# A nanobody against a Rhizobiaceae DUF982 protein

The target is a DUF982 domain-containing protein from Rhizobiaceae.

Target sequence: MHIPDVPWSIAVSVRLQNGSEHIFHGPYDALDFLENEWPLRHGQKYHRAIRSCRAALNKMTPLAIAREDFIAACLEAGMPAKAMPPVFYTGTAGARSTR

Starting nanobody, numbered sequentially like the target: QVQLQESGGGLVQPGGSLRLSCAASGDISDIKSMGWYRQSPGKQRELVATISKRGIAAHVYSVKGRFTISRENAKNAWYLQMNSLKPEDTGVYYCHAHRRRYPYSWGQGTQVTVSS

Predicted starting complex, target first:
Amino acid sequence: MHIPDVPWSIAVSVRLQNGSEHIFHGPYDALDFLENEWPLRHGQKYHRAIRSCRAALNKMTPLAIAREDFIAACLEAGMPAKAMPPVFYTGTAGARSTR
Amino acid sequence: QVQLQESGGGLVQPGGSLRLSCAASGDISDIKSMGWYRQSPGKQRELVATISKRGIAAHVYSVKGRFTISRENAKNAWYLQMNSLKPEDTGVYYCHAHRRRYPYSWGQGTQVTVSS
């Protein structure tokens, strides 16, 4: 796996169009959803979220900017997004290697 | 479909320890993350800990330093080591698994009771 998996300090819970809620722990999860499962592939905030999640995975943009842009894209698409309660992260896969 | 089987719950005194186990079978190839939720009587099911397929673990702060989630890929299993248990930890503990494009899969629940 060459794509980093760097978590946000506060994960995002999104209510999907099918009514289920999914938790997104970082821009890797968010980008996978934006690229592969997004209901409509248009909109200013959708395209911004893709760019900022990619940039965050490449260490070109703060993780927090990608998180805010992902939340905005979810709201634009009618999928309410909420902050999860705070969690702390452990583990070495991806998080350290991405800085 | 993924089937989840939980074990390890029980009655313990405050300060005691338990280790919960969750074994997954069926179509396990697409599991992205797995973890544990708990539910006290009259409350909503709440997150306790998750671990991604790539090994990133997250725990809620109320269990920091006391609970540790881990996984064993060779057995398709994950665990919750619970130390320094408090009465507030009492509840039904559910393991869960998330497969891409599917709702969460849930185990049947295992009771954890912490009391004198």
């Amino acid at each position: 796996m060459h794509i980093p998996d760097v978590p946000w300090s506060i994960a995002v819970s999104v209510r999907l169009q099918n009514g289920s809620e999914h938790i997104f722990h970082g821009p890797y999860d968010a980008l996978d959803f934006l690229e592969n499962e997004w209901p409509l592939r248009h909109g200013q905030k959708y395209h911004r979220a893709i760019r900022s999640c990619r940039a965050a995975l490449n260490k070109m943009t703060p993780l927090a900017i990608a998180r805010e842009d992902f939340i905005a894209a979810c709201l634009e698409a009618g999928m309410p997004a909420k902050a999860m309660p705070p969690v702390f992260y452990t583990g070495t896969a991806g998080a350290r290697s991405t800085r | 479909q993924v089937q989840l089987q939980e074990s390890g719950g029980g009655l313990v005194q405050p300060g005691g320890s338990l280790r919960l186990s969750c074994a997954a079978s069926g179509d396990i190839s697409d599991i992205k993350s797995m973890g544990w939720y708990r539910q006290s009587p009259g409350k909503q099911r709440e997150l306790v800990a998750t671990i991604s397929k790539r090994g990133i673990a997250a725990h809620v702060y109320s269990v920091k330093g006391r609970f540790t989630i881990s996984r064993e890929n060779a057995k398709n299993a994950w665990y919750l080591q619970m130390n320094s248990l408090k009465p507030e930890d009492t509840g039904v503990y559910y393991c869960h698994a998330h497969r891409r494009r599917y709702p969460y899969s849930w185990g049947q629940g295992t009771q954890v009771t912490v009391s004198s």

All structures and binding effects here are computed, not measured, and may be mistaken.

## CDR2 and CDR3 across the interface

If you make K32→R, A57→I, H98→Q and R101→G in this nanobody, predicted binding stays put. In CDR1, R32 keeps the lysine's salt bridge to target D32 and adds one to target E37. I57 retains the backbone hydrogen bond to target T90, and Q98 hydrogen-bonds to target H22 as the histidine does. G101 trades the arginine's contacts with target N36 and E37 for a backbone bond to E37. The starting sequence remains the working design.

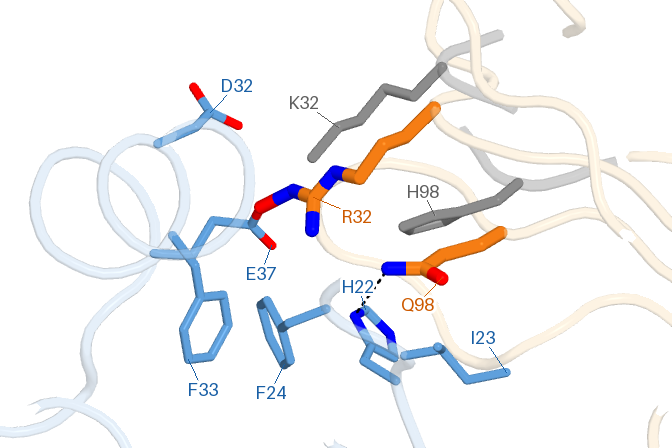
K32→R and H98→Q near target H22, D32 and E37, with old side chains gray, new ones orange and target residues blue. In every panel, a dashed line is a polar contact in that particular model; some don't hold up in repeat predictions, and the text doesn't count them.

In a word, the prediction for R54→Q, I56→N, A58→M and P103→V is worse. The mutant has no reliable pose. In the working design, R54 touches target D5 and bonds to the backbone of target I3, I56 rests on target A93, and A58 fits against target V87 and Y89. Methionine may be too large there, but no replacement is isolated.

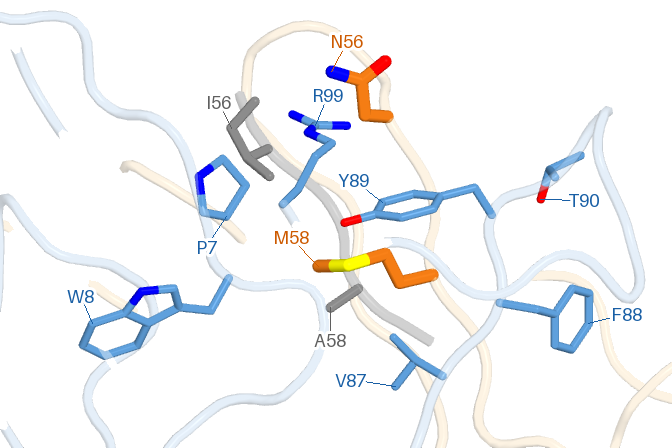
A58→M and I56→N beside target V87, F88, Y89 and T90.

Set against the working design, the G55→Q, I56→V, H98→F and R101→E mutant is predicted to bind less well. Its placement is uncertain. Phenylalanine cannot make H98's side-chain hydrogen bond to target H22, and glutamate puts a negative charge where R101 meets target E37. Either could contribute.

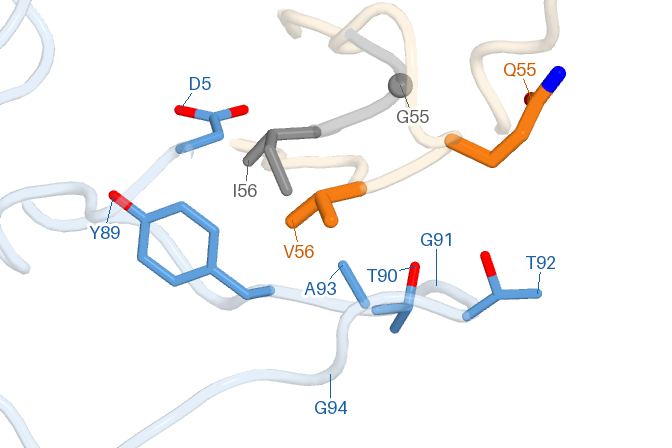
I56→V and G55→Q near target Y89, T90, G91 and A93.

It seems from the model that the G55→A, I56→T, Y102→F and Y104→F mutant binds less strongly than the working design. Again no dependable pose emerges. G55 only grazes target T90 and G91, while Y102 brushes target H22 and Y104 lies against it. These contacts do not explain the loss from such modest changes.

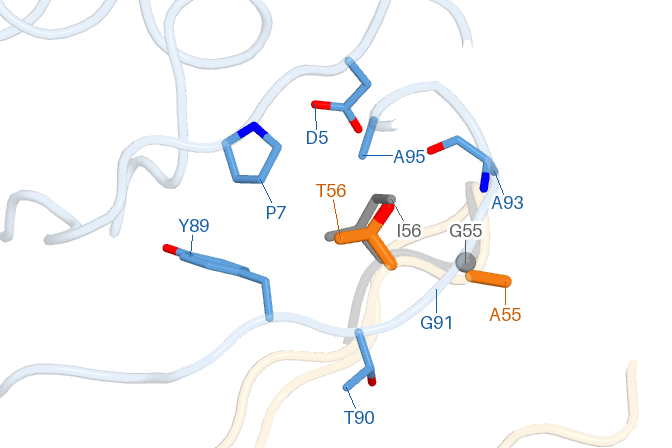
I56→T and G55→A near target T90, G91 and A93, with the mutant laid onto the earlier design's pose.

Following K32→R, S52→N, I56→R and H98→E, the nanobody is expected to bind more tightly. Where I56 touches target A93, R56 forms salt bridges with target D5 and D29 and lies against target H25 and Y89. N52 turns the serine's faint contact with target D5 into a hydrogen bond. E98 stays against target H22 and bonds to the backbone of target I23, while position 32 loses its salt bridge. Matching the acidic patch plausibly helps, although the replacements share the credit. This mutant becomes the working design.

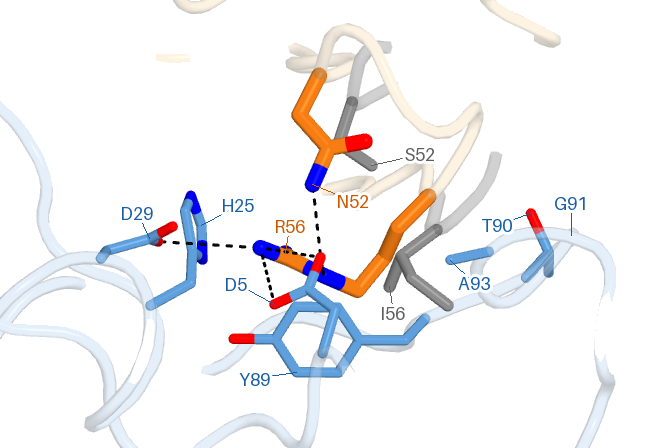
I56→R and S52→N near target D5, H25, D29 and Y89.

Predicted binding after D30→T, A57→R and R101→Y is better than that of the working design. Y101 settles against target E37, which R101 by now only skims. R57 preserves the backbone bond to target T90, and position 30 makes no lasting contact before or after. Elsewhere, E98 gains a hydrogen bond to target H25 and R56 loses its bridge to target D29. The added positive charge or the tyrosine's broad face may help, and all three replacements are carried forward.

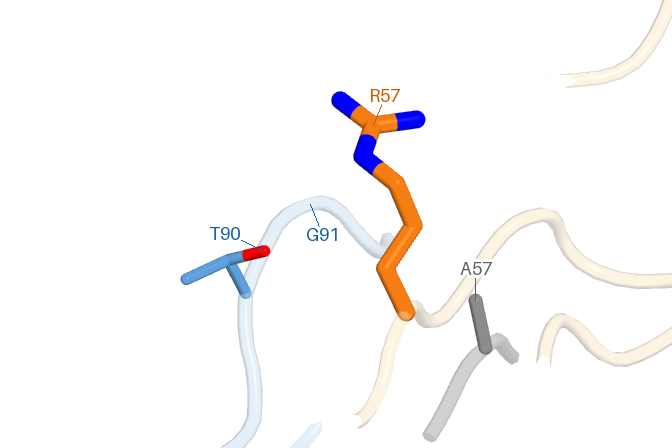
A57→R beside target T90 and G91.

If you make R32→H, H59→E, Y101→S and Y104→L, predicted binding drops sharply. The model cannot place this mutant with confidence. Several contacts are at stake: R32 and Y104 bond to the backbone of target I23, Y101 covers target E37, and H59 pairs with the backbone of target F88 while resting against it. Losing three rings together may strip away too much contact surface.

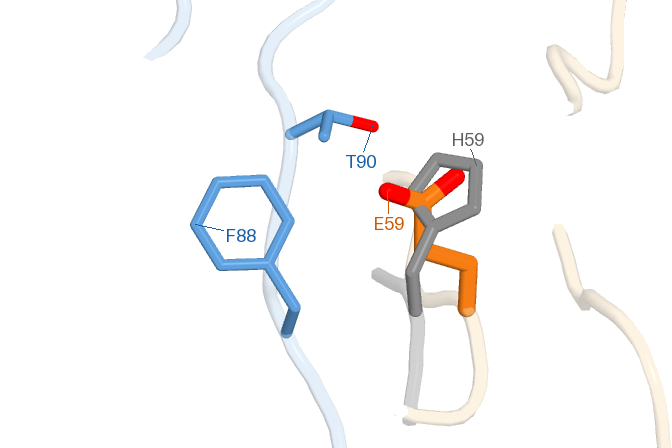
H59→E beside target F88 and T90.

Summed up briefly, R57→Y, R100→L and Y104→L are predicted to be far worse. The pose shifts. Y57 spreads along target Y89 to A93, with its backbone bond moving from target T90 to G91. L100 exchanges the salt bridge to target D32 for contacts with target L16, F33 and E37. L104 loses the tyrosine's hold on target H22 and I23, and N52 loses its bond to target D5. The new packing apparently fails to repay what is lost.

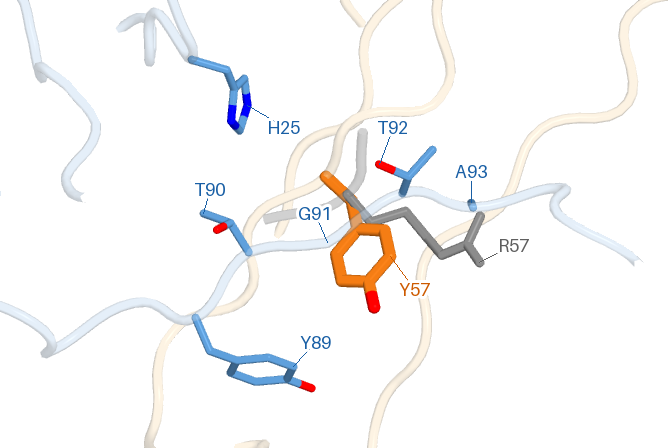
R57→Y along target Y89 to A93, with the old binder laid onto the new pose.

Compared with the working design, the R56→M, E98→L and P103→Q mutant is judged a much weaker binder by the model. No trustworthy pose is found. Methionine cannot reproduce R56's salt bridge to target D5, nor leucine E98's side-chain bond to target H25. These seem likelier causes than changing P103, which scarcely reaches target H22.

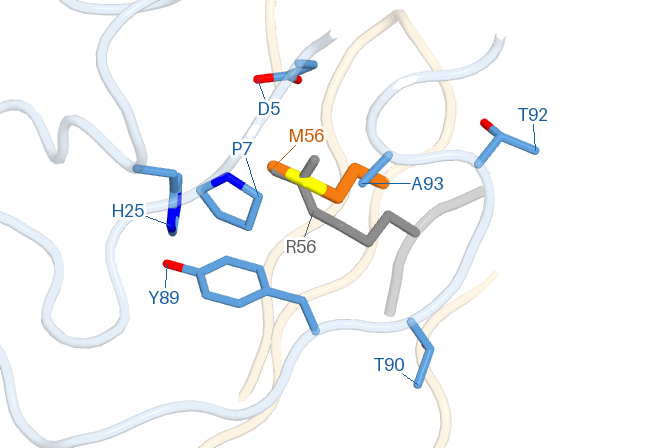
R56→M near target D5, P7, H25 and Y89.

## The acidic patch and its neighbors

It seems that the N52→R mutant binds far less strongly than the working design in the model. The arginine forms a salt bridge with target D29 but gives up the asparagine's hydrogen bond to target D5. R54 also loses contact with target D5, and E98 its bond to target H25. This replacement stands alone, so positive charge is evidently not enough here. The position probably needs a short polar side chain.

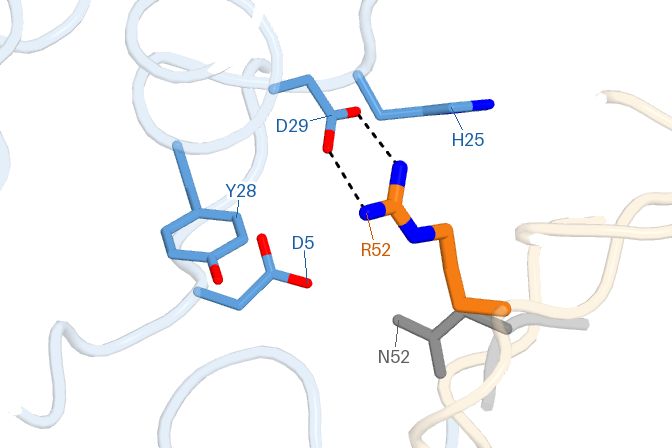
N52→R near target D5, H25, Y28 and D29.

Following R56→N, R57→F and Y104→L, the nanobody is expected to bind much less tightly. Its pose is unresolved. Asparagine lacks the charge and reach with which R56 engages target D5, P7, Y89 and T92. R57's backbone bond to target T90 and Y104's contacts with target H22 and I23 are also at risk, so the cause cannot be assigned.

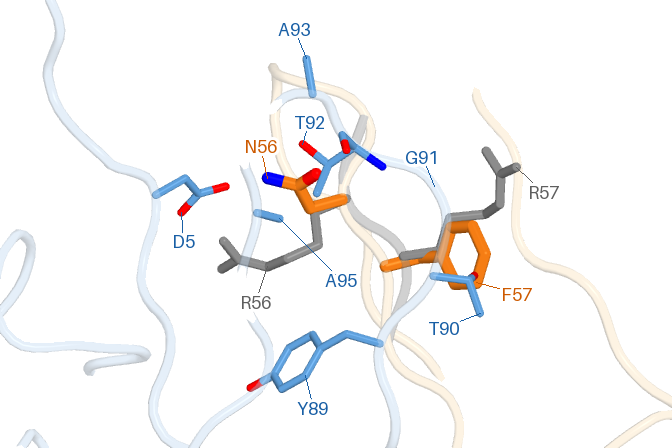
R56→N and R57→F near target D5, Y89 and T90, with the mutant laid onto the earlier design's pose.

## CDR3 and the target's strand and helix

Predicted binding after R99→Y is worse than that of the working design. Both side chains lie at the fringe of target H22, the tyrosine also brushing target E37. Neighboring E98 trades its bond to target H25 for one to the backbone of target I23. The cost may come from lost positive charge or a changed loop shape, since direct contacts explain little.

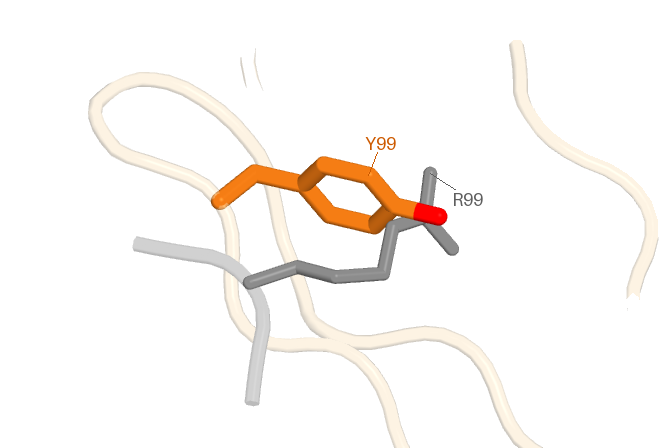
R99→Y, with no target residue close enough to be drawn.

If you make Y104→S, predicted binding goes up. The tyrosine's contacts with target H22 and I23 give way to a backbone hydrogen bond with target S20. Elsewhere, T50 bonds to target H25, framework L47 meets target I23, and R54 moves from target D5 to Y28. A small residue may let the loop and the wider interface settle better. This mutant becomes the working design.

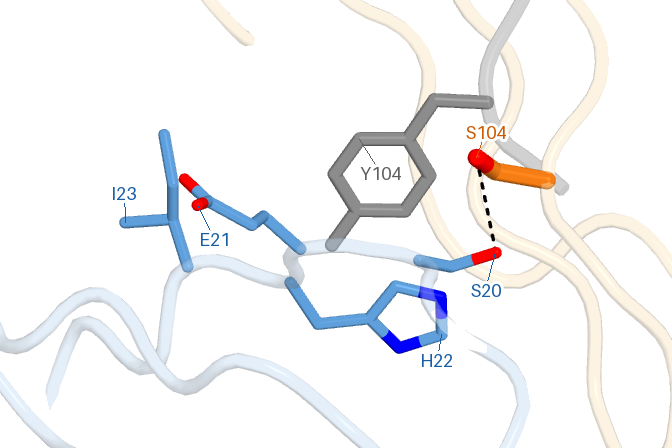
Y104→S beside target S20, E21, H22 and I23.

In one word, the forecast for R100→K is neutral. Lysine keeps both the salt bridge to target D32 and the contact with target E37, suggesting that either long, positive side chain serves. R54 gains bridges to target D5 and D29, while Y101 loses its bond to target N36. The working design keeps R100.

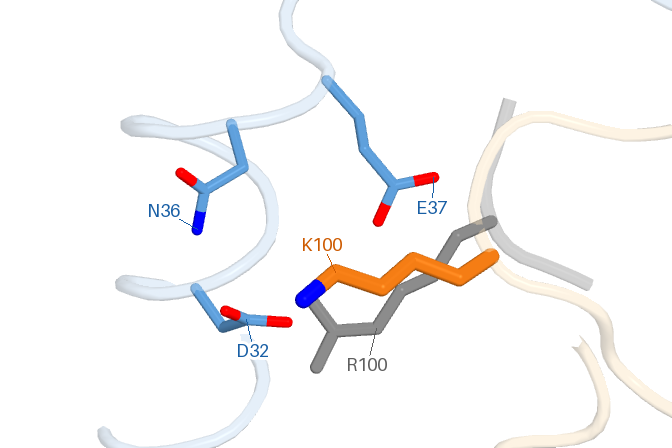
R100→K beside target D32, N36 and E37.

## Around target H25 and the flanking contacts

Weighed against the working design, the T50→L, N52→Y and E98→S mutant has far poorer predicted binding. L50 loses the threonine's hydrogen bond to target H25. Y52 leans on target H25 and Y89 instead of bonding to target D5. S98 hardly reaches target I23, whose backbone the glutamate binds. Bulk seems a poor substitute for these polar links, consistent with N52→R.

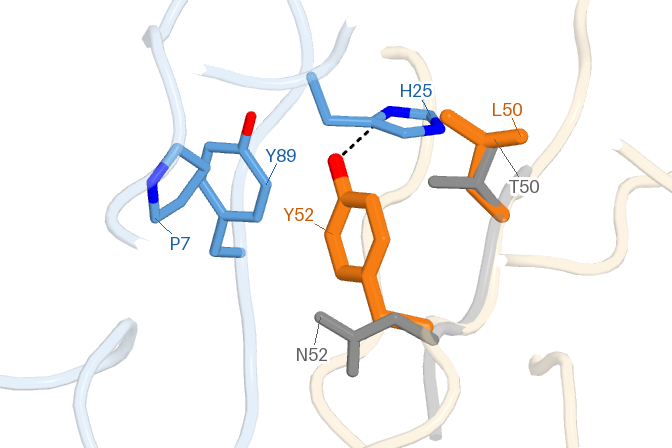
N52→Y and T50→L near target P7, H25 and Y89, with the old binder laid onto the new pose.

The T50→V, Y101→H and S104→W mutant seems, by prediction, to bind much less strongly than the working design. It has no convincing pose. Valine lacks the hydroxyl that T50 offers target H25, and histidine may not match Y101's packing and hydrogen bonds at target N36 and E37. Tryptophan also returns bulk beside target S20, where shrinking tyrosine to serine is favorable.

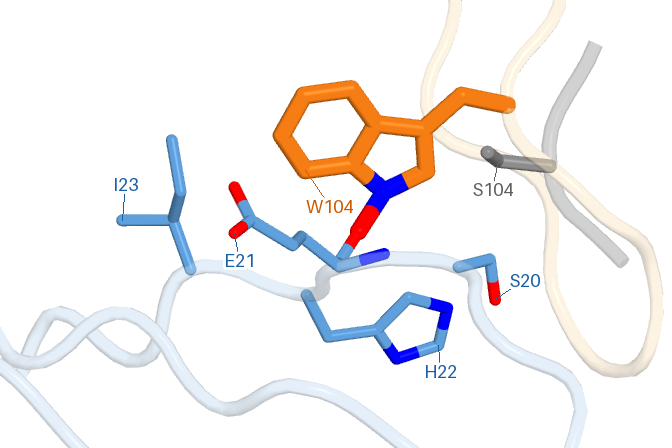
S104→W beside target S20, E21, H22 and I23.

Following R54→F, the nanobody is expected to bind less tightly. Phenylalanine keeps the contact with target Y28 and adds target G94, but R56 loses packing against target D5 and H25. The arginine may be useful for its charge near the acidic patch, or for leaving its neighbor well placed.

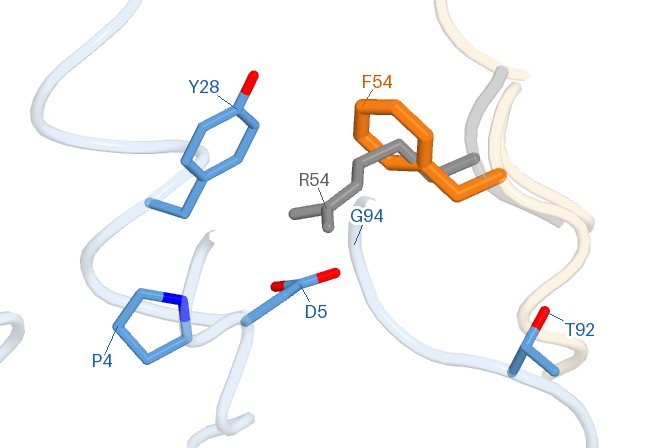
R54→F near target D5, Y28 and G94.

Predicted binding after P103→T is on par with that of the working design. The proline's contact with target N18 is replaced by a backbone bond to target H22, and R100 gains a salt bridge to target E37. Y101 and S104, however, lose their bonds to target N36 and S20. The changes appear to cancel, and P103 stays.

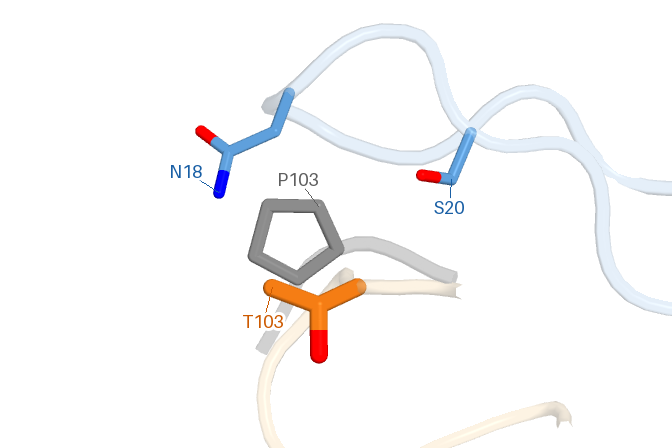
P103→T beside target N18 and S20.

## The whole interface

The best design carries D30→T, K32→R, S52→N, I56→R, A57→R, H98→E, R101→Y and Y104→S. It is predicted to bind far better than the start, with a confidently modelled interface.

Final sequence: QVQLQESGGGLVQPGGSLRLSCAASGDISTIRSMGWYRQSPGKQRELVATINKRGRRAHVYSVKGRFTISRENAKNAWYLQMNSLKPEDTGVYYCHAERRYYPSSWGQGTQVTVSS

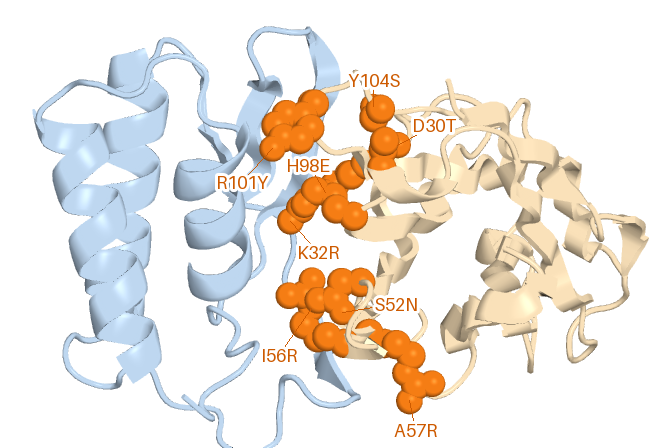
The whole final complex, with the target pale blue, the binder pale orange and side chains that differ from the start as orange spheres.

The predictions favor a CDR2 that meets the target's D5, H25 and D29 with a hydroxyl at binder position 50, a short hydrogen-bonding side chain at 52 and arginines at 54 and 56. Binder R57 and H59 pair with the backbone of target T90 and F88. Small A58 and framework Y61 and K64 cover target P86 to Y89, though their importance is not tested individually.

In CDR3, the predictions favor glutamate at 98 against target H22 and I23, arginine retained at 99, arginine or lysine at 100 for target D32, and tyrosine at 101 against target N36 and E37. Position 103 accepts proline or threonine, and 104 does best with small serine. Support for T50, R56, E98 and Y101 comes only from combined replacements.

The predictions argue against large side chains at 52, aromatics in place of R54 or R99, and, less directly, trading the polar contacts at 50, 56, 98 and 100 for hydrophobic ones.